Target, a CIA30 family protein from bacteria (possibly a single domain of it): MAADEDRVLFDFGDPEVAQRWQTVNDGVMGGVSDGQFKISDQTMEFFGTLSMENNGGFTSVRSRPTKLGLKQGDTLVARVRGDGREYTLNLYVPRPRTAFSYRWTFKTQRNEWIEIRAPLDKFVATSFGRVVPNEPLNPAEVNAIGFLLSDEQAGPFKLEVEWIRVIRSE

Starting design, a 68-residue minibinder: MKKKKKEKERMLKILREQLMDFQEELVTVYELIEENEGSKEEEELKKDYDRLLAAMRAVVIIFNAVAQ

Structure prediction before any mutation:
Amino acid sequence: MAADEDRVLFDFGDPEVAQRWQTVNDGVMGGVSDGQFKISDQTMEFFGTLSMENNGGFTSVRSRPTKLGLKQGDTLVARVRGDGREYTLNLYVPRPRTAFSYRWTFKTQRNEWIEIRAPLDKFVATSFGRVVPNEPLNPAEVNAIGFLLSDEQAGPFKLEVEWIRVIRSE
Amino acid sequence: MKKKKKEKERMLKILREQLMDFQEELVTVYELIEENEGSKEEEELKKDYDRLLAAMRAVVIIFNAVAQ
């Protein structure tokens, strides 16, 4: 077996990384969640208040489009510290005629650093709130990664991300 | 009575997840428009954006009706 390769996708100690990320809140549909992010102490802090008011109930932070070089068999690994809430790791593909995202949900422990490990074949295709069977991810199409909160718990939230890496087995 | 309230909450959860997906997709299409600025693909992408936005607005109307 060839040695695994470990490649950095995002290192939040990079001073230029903030411009590669954006928040997406529920405001277009009328919601009032106020998720935001900041880069401090080599960490991306995704934080704010989730609100269920006005048709809302979600907030996310996602990378801007870029070639991520993912391949079949890859595993995404990230070092995160949450608040006990459940978050979703999203992978985005640039296919404008379908509302697909590829999702992998993980739990956090309050104020505990953990490494989440998400094999690409465990991401589930979702369209309009429903799992779409038989729609496997094509890793080469992925051009963005995001973290999403939609656990229906109104109130403050915080997720810290130190880095995102990909581990490749050959 | 409790059963009807649970059905409403289930319906609102489904609708909220659909709205989230629409909003996430609108971001994806907006980014594609920016990447294709000045090309002939730009016009078709803008039509896709408008179609998605209109569909999302229709779901908002349904959500509000259910939430009443």
């Amino acid at each position: 077996m060839a040695a695994d390769e470990d490649r950095v996708l995002f290192d939040f100690g990079d001073p230029e990384v903030a411009q590669r990320w954006q928040t997406v809140n529920d405001g277009v549909m009328g919601g009032v969640s106020d998720g935001q992010f900041k880069i401090s102490d080599q960490t991306m802090e995704f934080f704010g208040t989730l609100s269920m008011e006005n048709n809302g109930g979600f907030t996310s932070v996602r990378s801007r489009p870029t070639k991520l070089g993912l391949k079949q068999g890859d595993t995404l690994v990230a070092r995160v510290r949450g608040d006990g809430r459940e978050y979703t790791l999203n992978l985005y593909v640039p296919r404008p005629r379908t509302a697909f995202s590829y999702r992998w949900t993980f739990k956090t422990q309050r104020n505990e650093w953990i490494e989440i490990r998400a094999p690409l074949d465990k991401f589930v295709a979702t369209s309009f709130g429903r799992v779409v069977p038989n729609e496997p991810l094509n890793p080469a199409e992925v051009n963005a990664i995001g973290f999403l909160l939609s656990d229906e718990q109104a109130g403050p939230f915080k997720l810290e991300v130190e880095w995102i890496r990909v581990i490749r087995s050959e | 009575m409790k059963k009807k309230k649970k059905e409403k909450e289930r319906m609102l959860k489904i609708l909220r997840e659909q709205l989230m997906d629409f909003q996430e997709e609108l971001v994806t299409v907006y980014e594609l428009i920016e990447e294709n600025e000045g090309s002939k693909e730009e016009e078709e992408l803008k039509k896709d954006y408008d179609r998605l936005l209109a569909a999302m607005r229709a779901v908002v109307i349904i959500f509000n009706a259910v939430a009443q």

The site combines a strand surface, including the target's V24, S60, R62, Y92 and R103, with loops that carry M29, F58, P96 and F128. The binder lays its first helix across this surface, and its second helix meets the surrounding loops. All structures and effects on binding here are computed predictions, and however plausible, none has been measured.

Step 1. What follows from changing Q to Y at position 23, in the binder's first helix?

Prediction: The variant is a much poorer predicted binder than the starting design. Q23 hydrogen-bonds to the backbone of the target's N25 and rests against D26 and V28. Tyrosine touches V24 and V28 but loses that bond. A rigid ring probably fits beside this loop less well than a flexible amide, and Q23 stays.

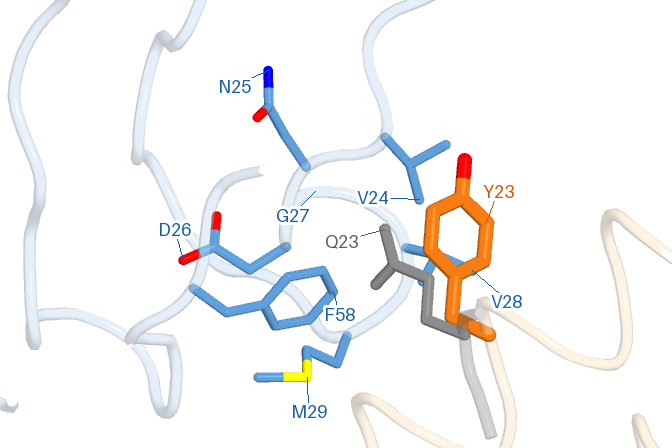
Q to Y at position 23 near the target's V24, N25 and V28, with the old side chain gray, the new one orange and target residues blue, as in all close-ups. Each close-up shows one of several predicted models, with close polar atoms joined by dashes; the text goes by what most predictions agree on, which may be fewer bonds.

Step 2. How does V to Y at position 27, one turn further along, fare?

Prediction: This is a poorer predicted binder, so V27 remains. Valine sits against the target's V24 and R62. Tyrosine keeps V24 and reaches Q22 with a hydrogen bond, but leaves R62. The compact fit seems to be worth more than the added bond.

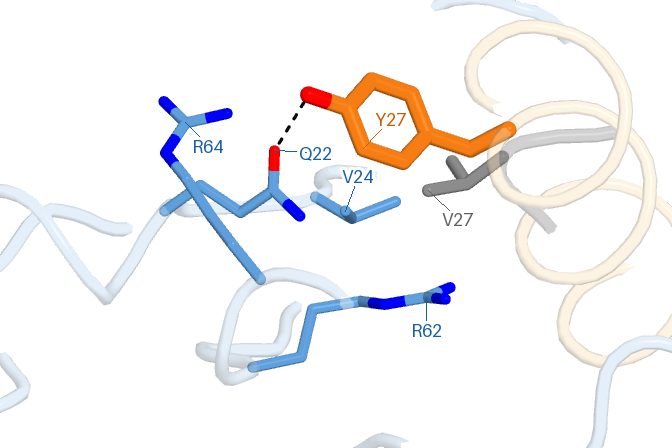
V to Y at position 27, with the target's Q22, V24 and R62.

Step 3. What about E to D at position 31, also in the first helix?

Prediction: The edit gives a better predicted binder and becomes the best design so far. Both acids hydrogen-bond to the target's Q22 and touch P65, but the shorter aspartate gives up a salt bridge with R62. It may hold the remaining contacts with less flexibility to lose, though the contacts alone do not explain the gain.

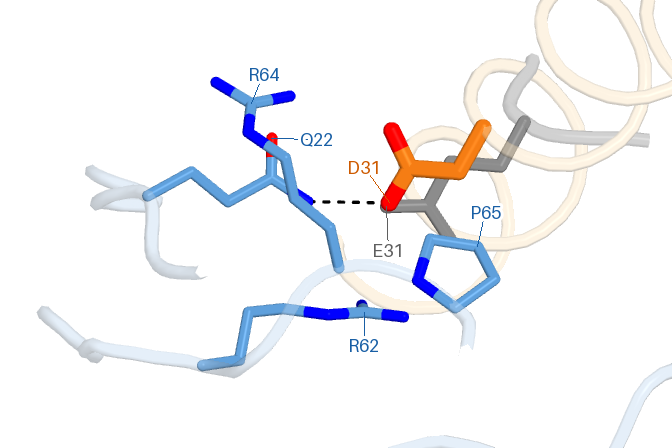
E to D at position 31, with the target's Q22, R62 and P65.

Step 4. With D31 in place, what does L to W at position 19 do?

Prediction: It makes a poorer predicted binder and is dropped. Leucine touches the target's M29, while tryptophan also spreads over D26, G56 and F58. Meanwhile the binder's Q23 loses hydrogen bonds to the backbone of V28 and M29, suggesting that the large ring gains its contacts at a neighbor's expense.

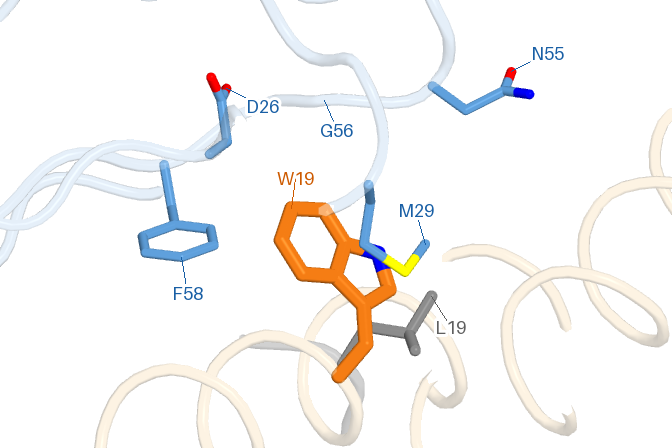
L to W at position 19, with the target's D26, M29, G56 and F58.

Step 5. What happens with an edit in each helix, V to M at position 29 and F to N at position 63?

Prediction: The pair is an about equally good predicted binder and is not kept. The binder's M29 lacks valine's steady contact with the target's P96, while N63 stays against the target's N55 and adds a hydrogen bond to it. The binder's L12 and R16 also bond to N55, but R16 and Q23 lose bonds elsewhere. Gains and losses may cancel.

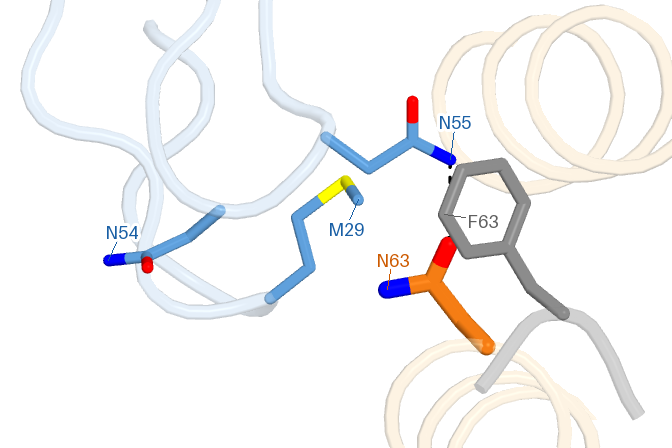
F to N at position 63, with the target's M29, N54 and N55.

Step 6. How does the design respond to D to E at position 21 together with D to I at position 48?

Prediction: The result is a much poorer predicted binder, and both aspartates stay. E21 keeps the salt bridge to the target's R103 but shifts from A99 and F100 toward T126, S127 and F128. In the second helix, I48 still touches P96 but cannot pair with R97 as D48 does. The binder's E24 also loses its bond to S60 and its salt bridge with R62. Either edit could be responsible.

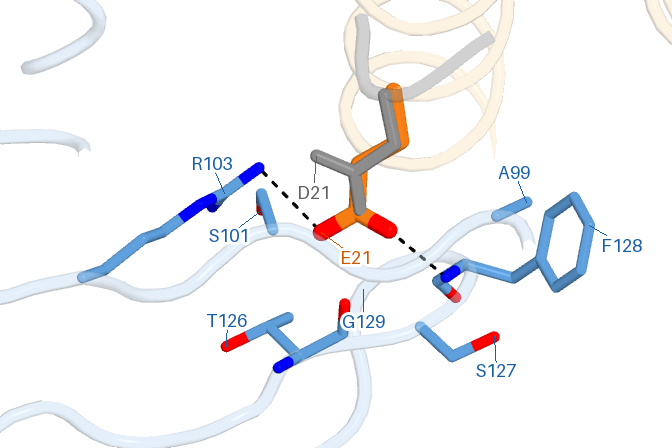
D to E at position 21, with the target's A99, R103, T126, S127 and F128.

Step 7. What does reversing a charge, E to R at position 35, bring?

Prediction: The variant is neither a better nor a poorer predicted binder, and E35 stays. Near the end of the first helix, glutamate only grazes the target's P65. Arginine lies against that residue and hydrogen-bonds to its backbone, but a bond at this edge probably adds little over one to water.

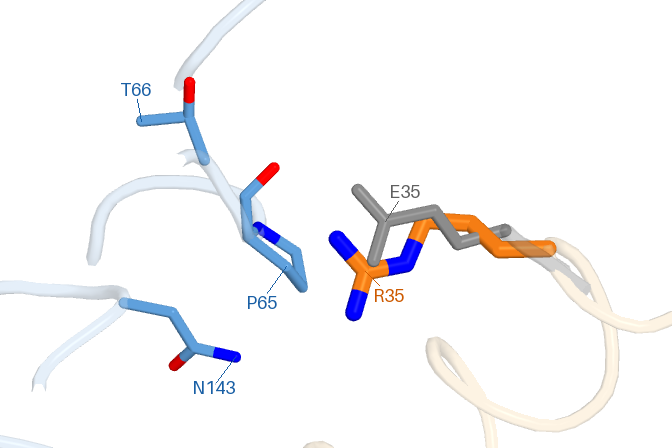
E to R at position 35, with the target's P65, T66 and N143.

Step 8. And K to L at position 13, earlier in the same helix?

Prediction: Predicted binding is essentially unchanged, so K13 is retained. Both side chains rest against the target's E152. Lysine makes no salt bridge there, which may be why its charge is dispensable.

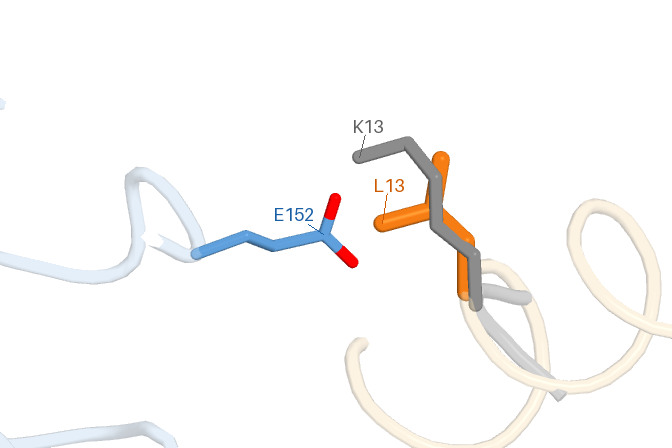
K to L at position 13, with the target's E152.

Step 9. What comes of F to Y at position 22 plus E to Q at position 25, both in the middle of the first helix?

Prediction: Together they make a better predicted binder, now the best design so far. The ring at 22 moves from the target's A99 to F128. Q25 keeps glutamate's contact with A99 and adds hydrogen bonds to the backbone of R95 and P96. An amide can donate to backbone carbonyls where a carboxylate cannot, a plausible benefit, although neither edit is tested alone.

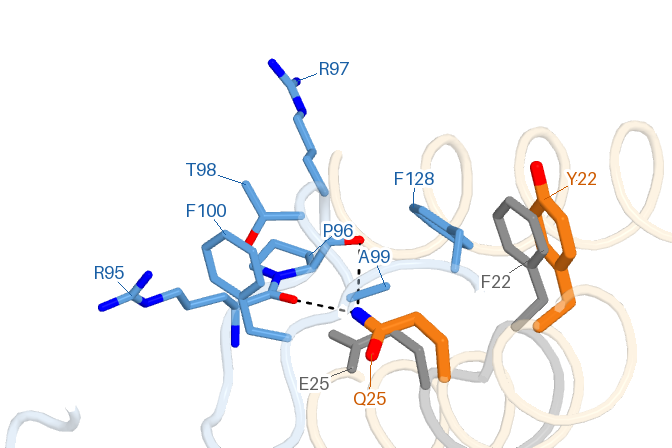
E to Q at position 25 and F to Y at position 22, with the target's R95, P96, A99 and F128.

Step 10. Building on that design, how do E to D at position 24 and V to D at position 29 perform?

Prediction: This variant is a poorer predicted binder and is set aside. E24 hydrogen-bonds to the target's S60 and Y92, pairs with R62 and touches V24. The shorter D24 holds R62 and Y92 but loses S60 and V24. D29 gains a bond to the backbone of R97, yet places a charge against nonpolar P96. Lost reach, the new charge or both may account for the decline.

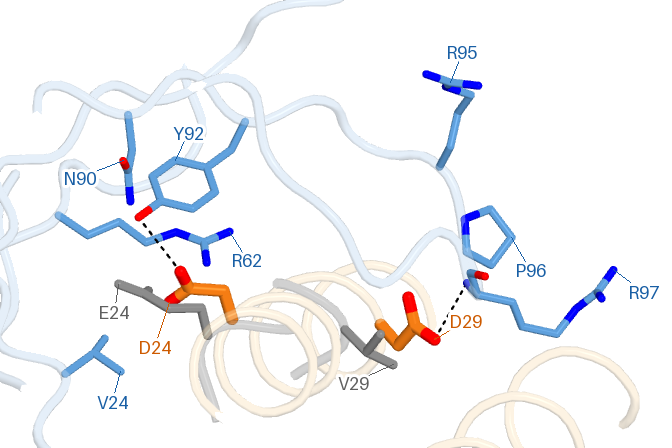
E to D at position 24 and V to D at position 29, with the target's V24, R62, Y92, P96 and R97.

Step 11. What is the effect of R to K at position 51, in the second helix?

Prediction: It yields a comparable predicted binder, and R51 stays. Arginine lies near the target's like-charged R97, whereas lysine has no lasting contact. Any repulsion there appears minor, though lysine is positive too.

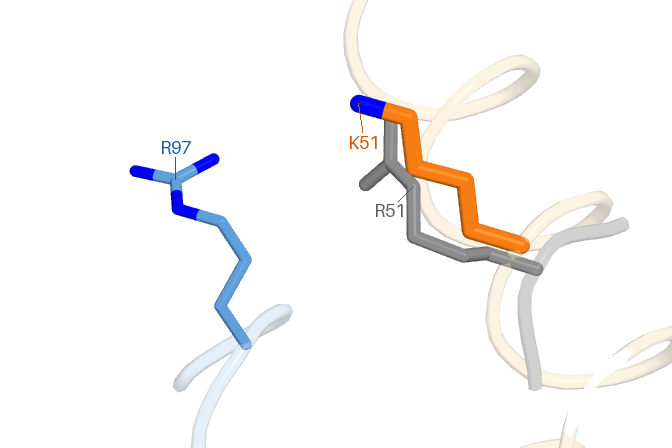
R to K at position 51, with the target's R97.

Step 12. Where do E to S at position 17 and E to K at position 24 lead?

Prediction: They produce a much poorer predicted binder and are discarded. The variant cannot be placed reliably on the target, so its contacts are unknown. E17 only brushes the target's G129, whereas E24 ties together S60, R62 and Y92. A positive lysine facing R62 is the likelier cause, but the paired edits leave that unproven.

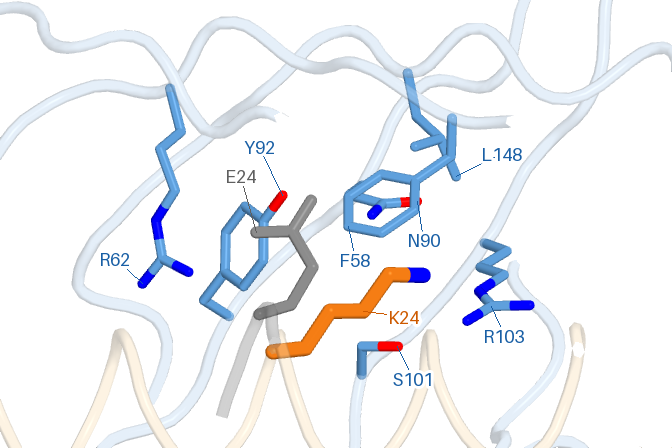
E to K at position 24, with the variant laid onto the earlier design's pose beside the target's R62, Y92 and R103.

Step 13. How does M to A at position 20, in the first helix, turn out?

Prediction: Alanine gives a better predicted binder, which takes over as the best design so far. Methionine lies against the target's F58 and L148, and alanine keeps only F58. Elsewhere, the binder's L15 meets F128, the backbone of E17 bonds to R103, and Q18 bonds to the backbone of A99. Removing bulk may let the helix settle more favorably, despite a lost salt bridge between its E44 and the target's R97.

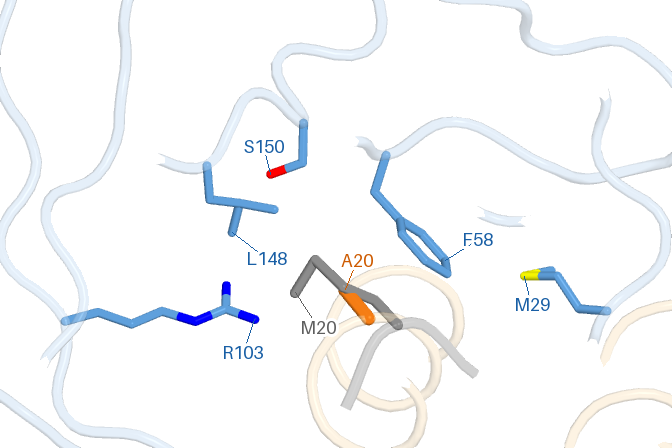
M to A at position 20, with the target's F58, R103 and L148.

Step 14. With A20 carried forward, what do E to A at position 35 and N to D at position 64 do?

Prediction: The variant is a similar predicted binder and is not adopted. A35 lets go of the target's P65, while D64, near the end of the second helix, hydrogen-bonds to N55 as asparagine does. As in step 7, position 35 seems to matter little.

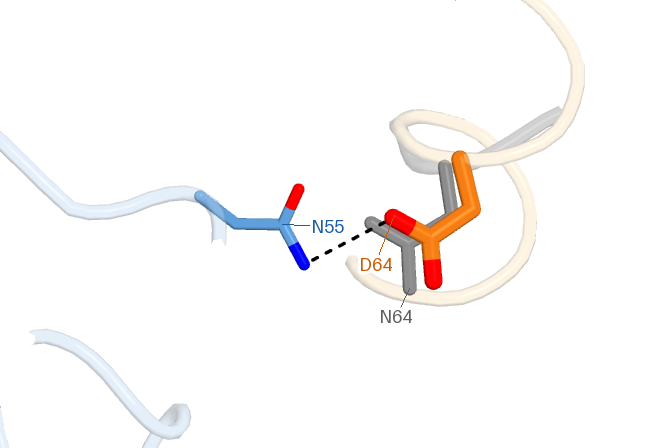
N to D at position 64, with the target's N55.

Step 15. What about L to I at position 15?

Prediction: There is no real change in predicted binding, so L15 remains. Isoleucine loses leucine's contact with the target's F128, while the binder's E44 regains its salt bridge to R97 and F63 meets the target's M29. The lost contact is apparently minor or compensated.

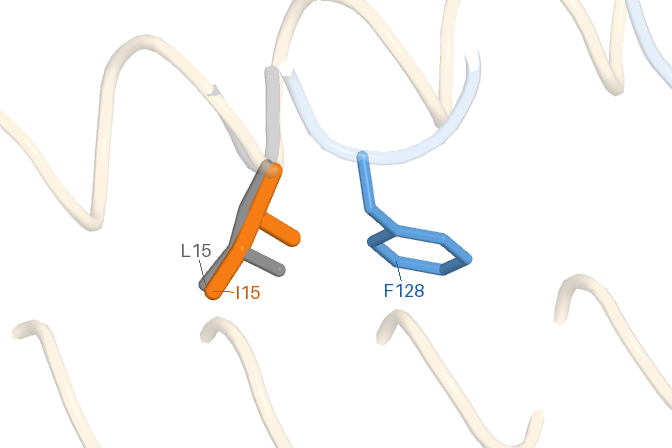
L to I at position 15, with the target's F128.

Step 16. How do Q to Y at position 18 and V to M at position 29 fare together?

Prediction: The combination is a much poorer predicted binder and is left behind. Q18 hydrogen-bonds to the backbone of the target's A99 and F128. Tyrosine still touches F128 but makes neither bond, and the binder's I14 and L15 lose hold of that loop. Methionine at 29 keeps the P96 contact. Since it also appears in the neutral step 5, suspicion falls on Y18, though the backgrounds differ.

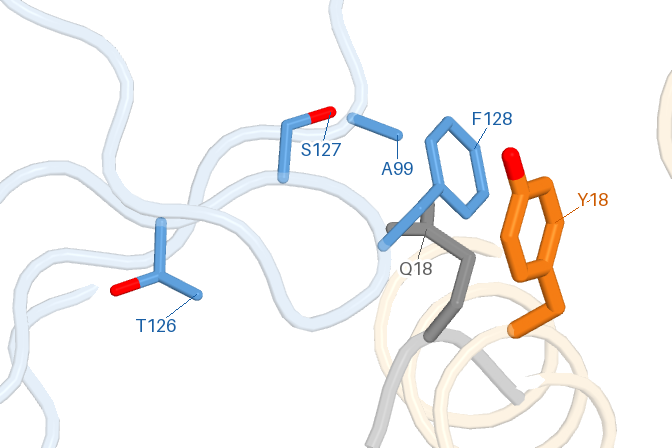
Q to Y at position 18, with the target's A99, S127 and F128.

Step 17. What results from D to S at position 21 with Y to R at position 22?

Prediction: This is a much poorer predicted binder, and neither edit is kept. D21 touches the target's F100, hydrogen-bonds to S101 and forms a salt bridge with R103, while Y22 now rests on A99. Serine and arginine hardly reach those partners, and the binder's E17 and Q18 lose their bonds to R103 and A99. Removing an acid and adding a base near the target's arginines probably hurts, but the separate effects are unknown.

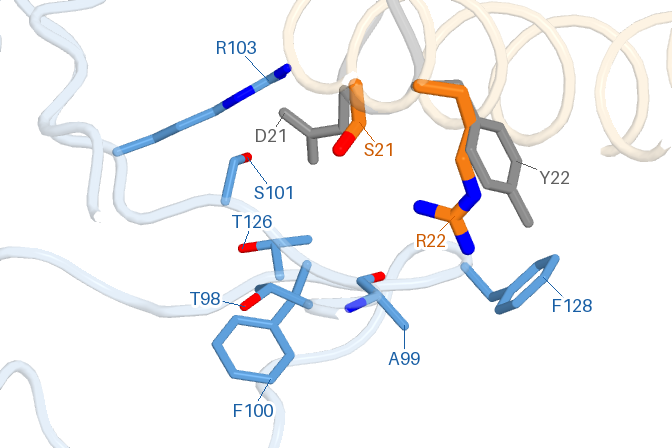
D to S at position 21 and Y to R at position 22, with the target's A99, F100, S101 and R103.

The best design overall comes from step 13 and carries A20, Y22, Q25 and D31. It is a much better predicted binder than the start, and its interface is modelled with confidence.

Final design: MKKKKKEKERMLKILREQLADYQEQLVTVYDLIEENEGSKEEEELKKDYDRLLAAMRAVVIIFNAVAQ

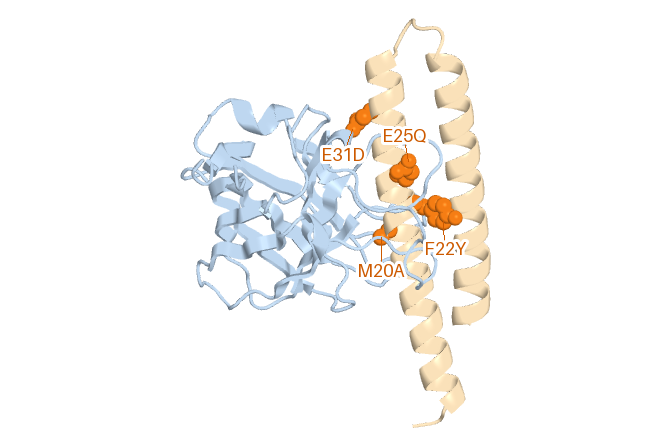
The final complex, with the target pale blue, the binder pale orange and the side chains that differ from the start as orange spheres.

For this target, the predictions favor an interface carried by the binder's first helix, with acids facing the target's arginines: E24 reaching R62, S60 and Y92, and D21 meeting R103 and S101. Glutamines suit the loops, with Q18 and Q25 bonding to backbone and Q23 lying beside V28. The evidence for positions 18, 21, 22, 24 and 25 comes only from paired edits.

They also favor modest size: A20 against the target's F58, V27 against V24, L19 against M29 and the short D31 at Q22. The ring of Y22 lies on A99, while V29 and L32 cover P96 and the second helix supplies D48 to R97. Positions 13, 15, 35, 51 and 64 appear tolerant of the edits tried. The predictions argue against large aromatics at 19, 23, 27 and probably 18, and against variants that resize or remove the acids at 21 and 24. At this site, making more contacts does not by itself make a better predicted binder.